Interviewer: The target is the Activator of Hsp90 ATPase homologue 1/2-like C-terminal domain-containing protein from Actinomycetes.

Target sequence: MTGVTQTGIEIDRTTSAQPEAVFAALSEPESFASWFGGADVDVPSERLAFEAVEGDSWRATMVLPDGNTIDWRGTFVRVDPPSRFDLTLTDMPGADAPEVLVTFSVFPADGGAALRMTQDTPDFPHEQKAATLEGWQLFLDEVLRIAESDG

Starting minibinder: SEEEKKEIEEKAKEYEKIISEFLKIAVKYKGPELIELVLHYARLVRELEKMSEEEAEKAMEEIDKKLEELEKTFEALEQ

Here is the predicted structure of the unmutated complex.
């Protein structure tokens, strides 16, 4: 059920794309660069390390419209194709920086797939959780567009 | 009308200023989904002058509401 939760957010989506296509859209570097960037942000492939191997780290750079950059990093916590893709996210340097857990569950449904996304941010105020939910919906719109295109 | 088009242009400039400040905050608190959300509304503002007057009015109501919500969000973050 899509909404703000006690621990953060949860989003449920359905698609005509197969579970394998949804998983690929989430996890393949070129697809990630497309959806993590959106229309106005470049995620250059030469600064992207996003090979989804459980336990490995990842990194990506956003180039904003004004040319400023943000470096993101995290860890792949669980990689179980096509059903689970869990990772952490932070922009803070250092091994002890707090990292946000994001999970994706993908199941067969009605000839296509169902996708459940969660973000674990229990300390966010309600308003921040609501904004995070809206922002993730925009990312997931692109994920599903990619997955449906690969059919 | 030409008067309504000018009012839309002036409102778009106001929105751009507010959105520019919100983008700085979203970058400061480094939420990639917050950045995408703010940029989504930046795109909507850029399209206002291309819309019919009816479409623009509806979009401005949505933008007003979302900018108020984002203001609350960013106030909560900075406290």
């Amino acid at each position: 059920m899509t909404g703000v939760t006690q621990t953060g957010i949860e989003i449920d989506r359905t698609t005509s794309a197969q579970p394998e296509a949804v998983f690929a859209a989430l996890s393949e570097p070129e697809s990630f660069a497309s959806w993590f960037g959106g229309a106005d942000v470049d995620v250059p492939s030469e600064r992207l390390a996003f090979e989804a191997v459980e336990g490995d780290s990842w990194r990506a750079t956003m180039v904003l419209p004004d040319g400023n950059t943000i470096d993101w990093r995290g860890t792949f916590v669980r990689v179980d194709p096509p059903s689970r893709f869990d990772l952490t996210l932070t922009d803070m340097p250092g091994a002890d920086a707090p990292e946000v857990l994001v999970t994706f569950s993908v199941f067969p449904a009605d000839g296509g797939a169902a996708l459940r996304m969660t973000q674990d941010t229990p300390d966010f105020p309600h308003e921040q959780k609501a904004a995070t939910l809206e922002g993730w919906q925009l990312f997931l719109d692109e994920v599903l567009r990619i997955a449906e295109s690969d059919g | 009308s030409e008067e309504e088009k000018k009012e839309i242009e002036e409102k778009a400039k106001e929105y751009e200023k507010i959105i520019s400040e919100f983008l700085k905050i979203a970058v400061k608190y480094k939420g990639p989904e917050l950045i995408e959300l703010v940029l989504h509304y930046a795109r909507l503002v850029r399209e206002l002058e291309k819309m019919s007057e009816e479409e623009a009015e509806k979009a401005m109501e949505e933008i007003d509401k979302k900018l108020e919500e984002l203001e609350k969000t960013f106030e909560a973050l900075e406290q």

Designer: All structures here are computed, and calculation, not measurement, decides whether a change strengthens, weakens or maintains binding.

Interviewer: What does T73V+A76G do? In the binder's third helix, T73 touches target E127 and Q128, hydrogen-bonding to the E127 backbone, while A76 meets P125.

Designer: It gives a predicted gain and becomes the template, the best design so far. V73 loses the hydrogen bond but adds target A131, and G76 makes no lasting contact. A nonpolar side chain may suit that alanine, though neither substitution is tested alone.

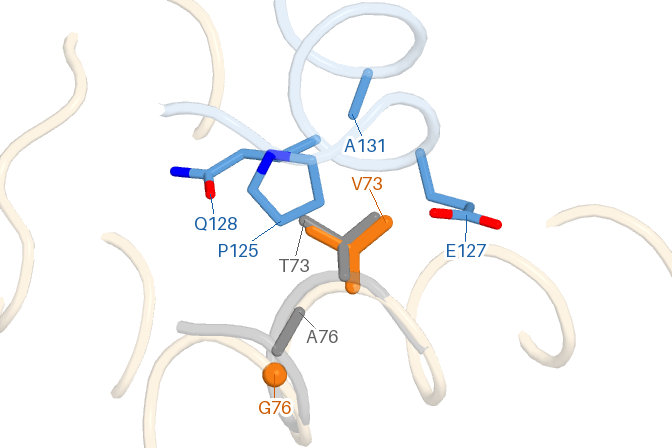
T73V+A76G near target P125, E127, Q128 and A131, with old side chains gray, new ones orange and target residues blue. These views use one predicted model apiece and draw its polar contacts as dashes; the discussion ignores those that don't recur across predictions.

Interviewer: And L37I+R46M, in the second helix? L37 lies against target A131 and E134, and R46 forms a salt bridge with D40.

Designer: The predicted loss is large, with no reliable placement of the binder. Methionine cannot keep the salt bridge, and isoleucine's branching near the backbone may fit poorly.

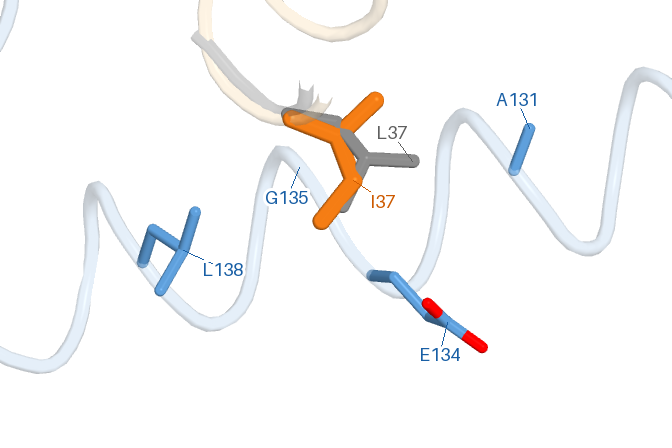
L37I beside target A131, E134, G135 and L138.

Interviewer: In P32M+L39P, P32 nestles among target F36, W72, L89 and F139, and L39 touches P65.

Designer: This ranks far lower, and the binding mode is uncertain. Proline suits the start of a helix, as at 32, but probably distorts the middle, as at 39.

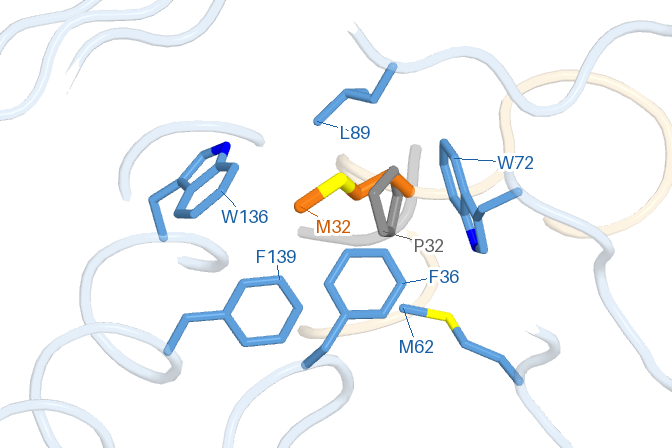
P32M among target F36, W72, L89 and F139.

Interviewer: What about Y15F+G31D+E36R? Y15, in the first helix, has no stable target contact. Loop residue G31 grazes target W72, and E36 rests on L138 and F139.

Designer: The predicted effect is positive, and all three enter the template. F15 stays off the interface, D31 also brushes target F124 and Q128, and R36 keeps the same partners. Binder E33 shifts its hydrogen bond from target T132 to W136. Arginine may suit this acidic target better than glutamate, but the credit cannot be divided.

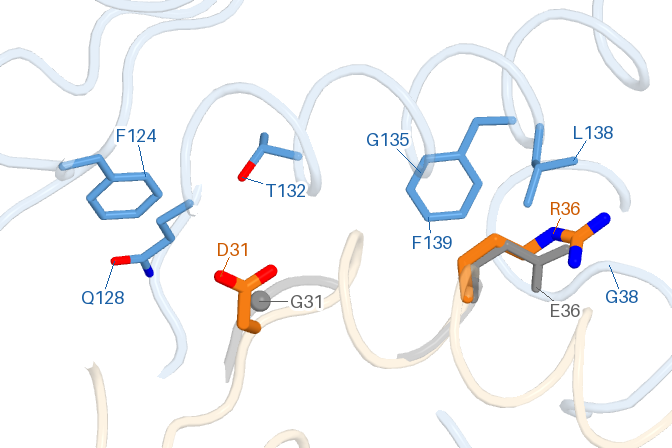
E36R and G31D with target F124, Q128, L138 and F139.

Interviewer: Take D31F+E33L+R43G. D31 has those light contacts, E33 lies against target T132, G135, W136 and F139, and R43 pairs with D40.

Designer: That is predicted to be strongly deleterious. F31 and L33 reach no new partners, while the W136 hydrogen bond disappears, as do the salt bridges from R43 to target D40 and binder K30 to target D91. Those polar losses plausibly explain it.

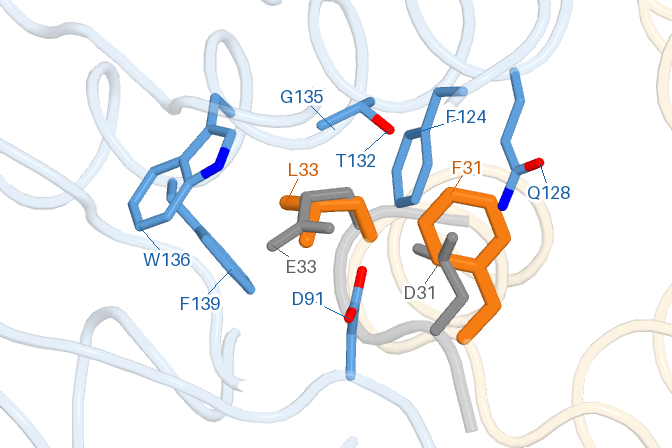
E33L and D31F near target F124, Q128, T132 and W136.

Interviewer: How does V27Y+K30Y+D31L fare? V27 touches target L64, K30 touches I70 and pairs with D91, and D31 skims W72, F124 and Q128.

Designer: It ranks much lower. Y27 adds target N68 and I70, Y30 stays beside I70 and D91, and L31 settles against F124. The extra packing apparently cannot make up for changes that include a lost salt bridge.

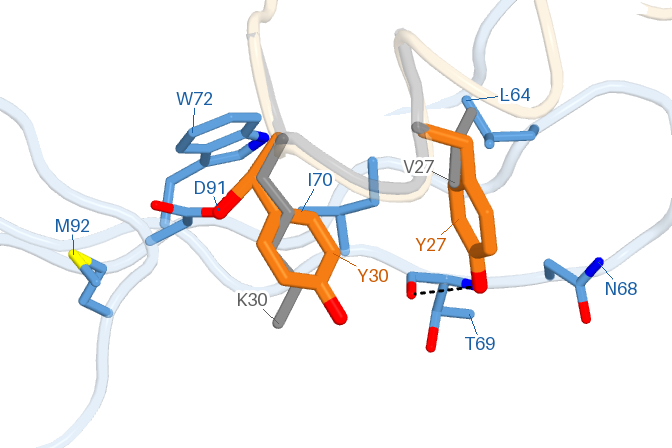
K30Y and V27Y near target L64, N68, I70 and D91.

Interviewer: K30M+R36A replaces that same lysine, along with the arginine lying on target L138 and F139.

Designer: The predicted effect is negative. M30 touches target D91 without a charge to pair with it, and A36 meets G37 and F139 but misses L138. Binder R46 also loses its bridge to target D40. Both length and charge may matter.

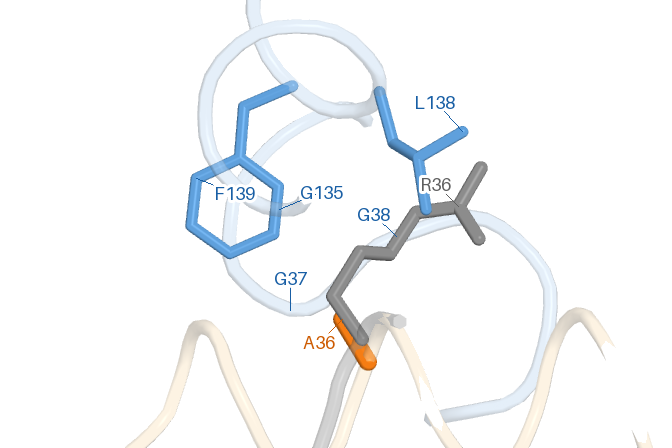
R36A near target G37, L138 and F139.

Interviewer: What happens with E33K+L39R? E33 hydrogen-bonds to target W136, and L39 sits against D40 and P65.

Designer: A large predicted loss, with no dependable model of the complex. Lysine cannot accept that hydrogen bond, and arginine may cover the target's proline less well than leucine.

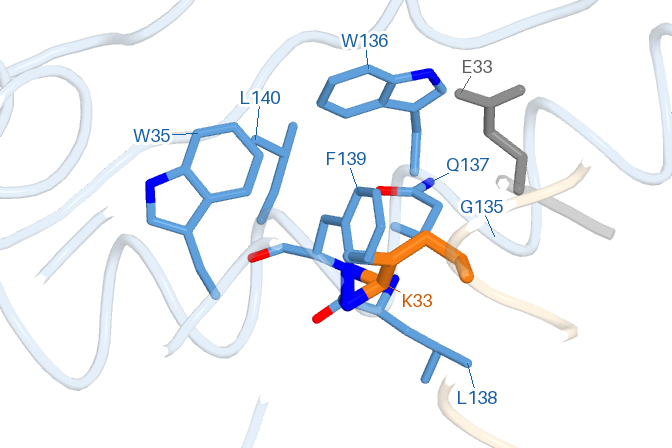
E33K near target G135, W136 and F139.

Interviewer: E33F+L34W changes that glutamate and its neighbor, which touches target A131.

Designer: It ranks far below the template. F33 adds target Q119 but loses the W136 hydrogen bond, while W34 adds F124 and Q128 and hydrogen-bonds to T132. Binder K30 loses its bridge to target D91, so the rings may be pushing the nearby loop out of position.

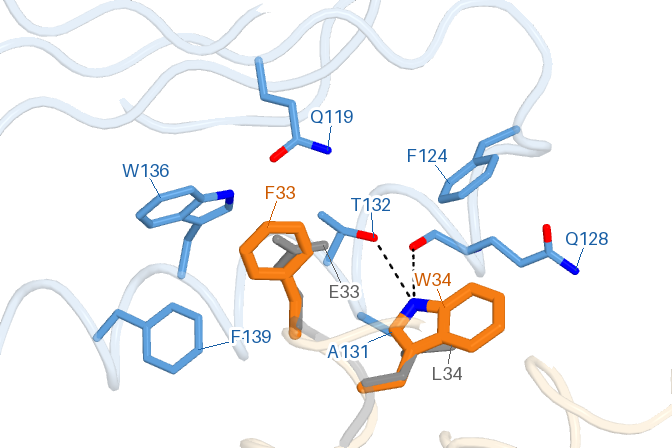
E33F and L34W near target Q119, F124, Q128, T132 and W136.

Interviewer: And A26I+R36P? A26, in the first helix, has no regular target partner, while R36 covers target L138 and F139.

Designer: The predicted effect is strongly negative, and the binder's position is unclear. Proline removes the long side chain and probably disrupts the second helix, though I26 could contribute.

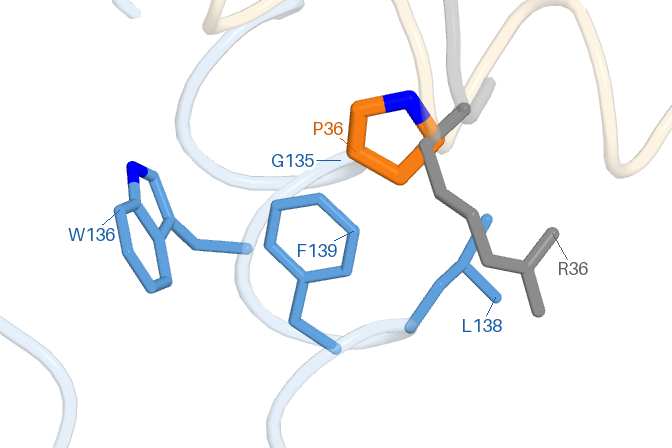
R36P beside target G135, L138 and F139.

Interviewer: In L39A+L77I, L39 contacts target D40 and P65, and L77, in the third helix, only grazes Q128.

Designer: This brings a large predicted loss. A39 keeps both partners, I77 sits closer against target Q128, and binder D31 gains a hydrogen bond to it, but R46 loses its bridge to target D40. Alanine may be too small, although the contacts don't fully explain the drop.

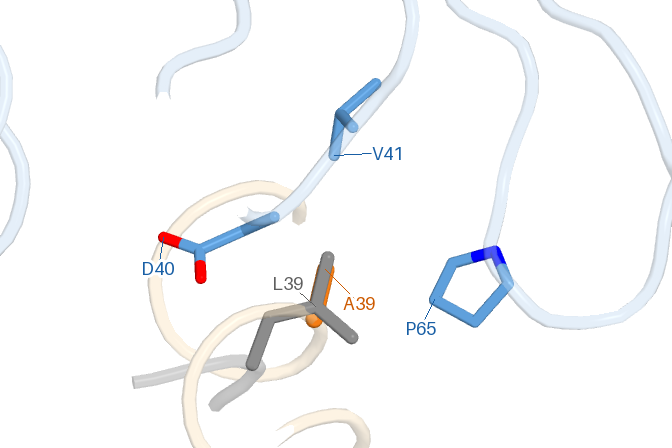
L39A beside target D40, V41 and P65.

Interviewer: L34F+L39F replaces the leucine on target A131 and the one on D40 and P65.

Designer: It is predicted to be highly deleterious, even though F34 adds target Q128 and F39 adds V41 and L64. The contacts offer no clear explanation; rigid rings may simply fit less well.

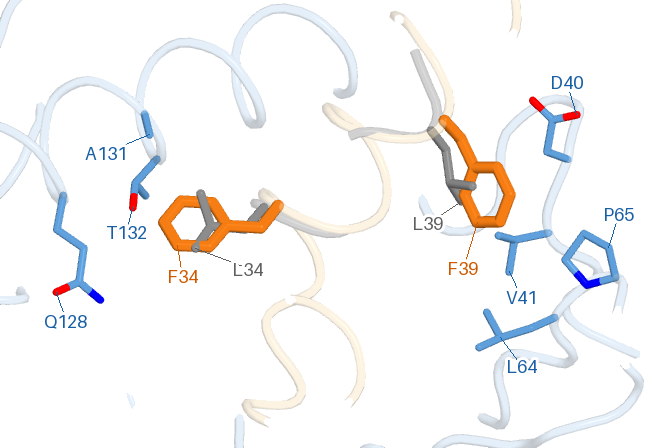
L39F and L34F near target V41, L64, P65, Q128 and A131.

Interviewer: What about E33K alone, at the glutamate bonded to target W136?

Designer: It ranks lower. K33 keeps target T132, G135, W136 and F139 as neighbors but lacks the hydrogen bond, probably leaving a charge poorly accommodated. The loss is milder than with E33K+L39R, suggesting that L39R does additional harm.

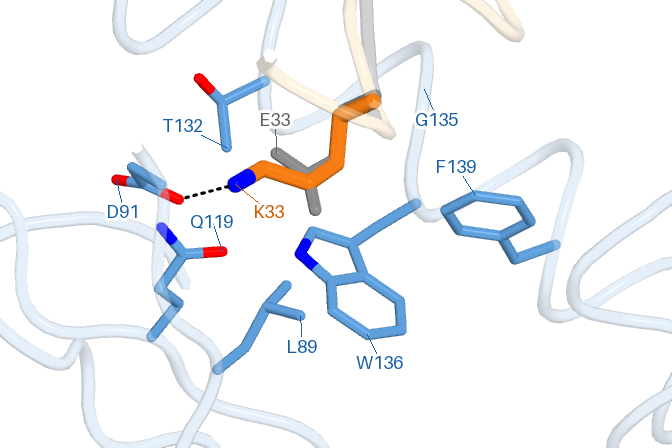
E33K among target T132, G135, W136 and F139.

Interviewer: Consider K30Y+L37M. K30 meets target I70 and D91, and L37 meets A131 and E134.

Designer: The predicted loss is large, and no trustworthy arrangement emerges. Tyrosine gives up the salt bridge, and flexible methionine may fit less snugly than leucine. Either could be responsible.

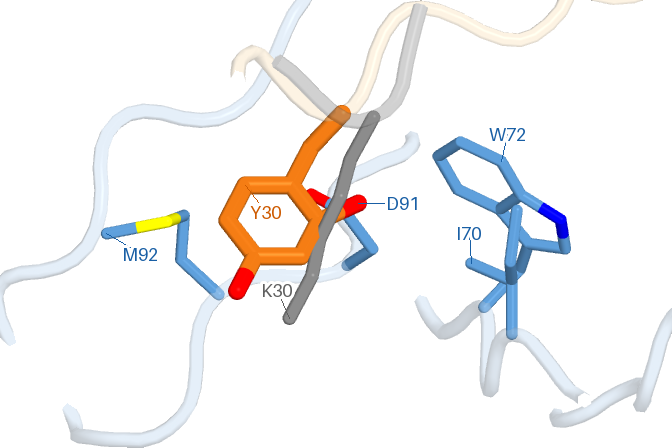
K30Y near target I70, W72 and D91.

Interviewer: And R36A by itself, at the contact with target L138 and F139?

Designer: It is predicted to be deleterious. A36 retains only F139, and binder R46 again loses its bridge to target D40. Arginine's long stem likely matters for covering L138, and this substitution could account for much of the K30M+R36A loss.

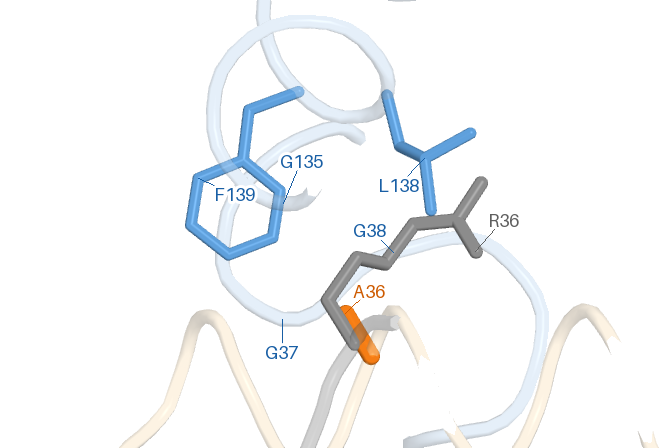
R36A beside target G37, G135, L138 and F139.

Interviewer: What does E33G do? The glutamate lies along target T132, G135, W136 and F139, with its hydrogen bond to W136.

Designer: It ranks higher and becomes the template. G33 only skims those residues and A131, while binder D31 now hydrogen-bonds to target Q128 and T132. Binder V27 moves from target L64 to I70, P32 leaves F36, and L34 leaves A131. A long side chain at 33 may carry a cost that glutamate's hydrogen bond partly repays, whereas glycine lets the loop settle against the target.

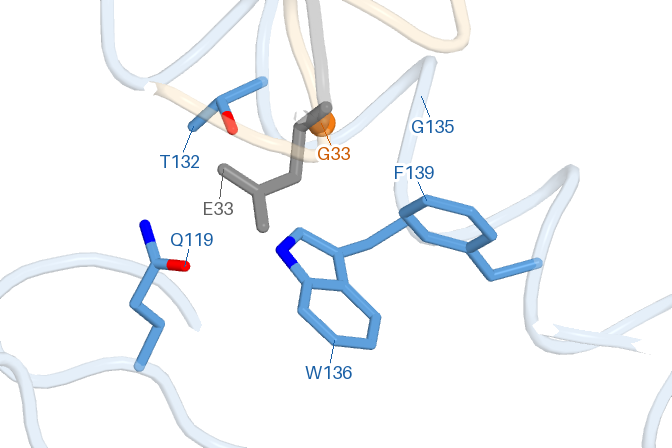
E33G near target T132, G135, W136 and F139.

Interviewer: Which design is best overall?

Designer: That one, carrying Y15F+G31D+E33G+E36R+T73V+A76G. It ranks far above the start, with a confidently predicted interface.

Final sequence: SEEEKKEIEEKAKEFEKIISEFLKIAVKYKDPGLIRLVLHYARLVRELEKMSEEEAEKAMEEIDKKLEELEKVFEGLEQ

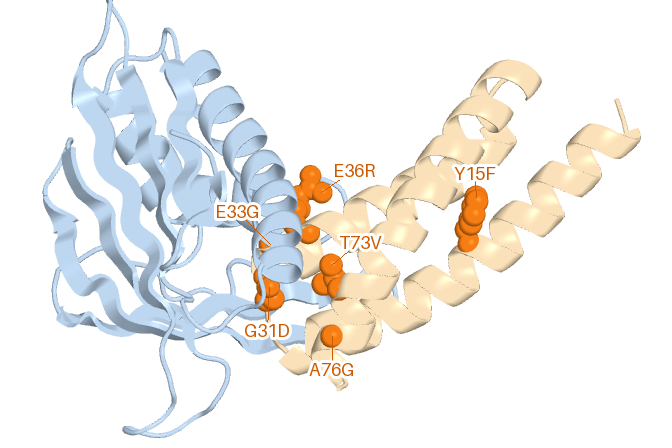
The final complex, with the target pale blue, the binder pale orange and side chains that differ from the start as orange spheres.

Interviewer: So what does this target want from a binder?

Designer: The predictions favor a compact turn into the second helix: D31 hydrogen-bonding to target Q128 and T132, P32 against W72 and F139, and glycine at 33. They favor a long arginine at 36 over target L138 and F139, with binder H40 also on L138. Leucines at 37 and 39 cover target A131 and P65, and V73 lies against E127 and Q128.

Positive side chains face the target's acids, with R43 and R46 pairing with D40 and K66 with E134. K30 lies against target I70, W72 and D91 and hydrogen-bonds to the D71 backbone.

The predictions disfavor lysine at 33 and alanine at 36. Less certainly, since these substitutions come in groups, they argue against prolines within the second helix, aromatic rings at 30, 31, 33, 34 or 39, and removing the charges at 30, 43 or 46.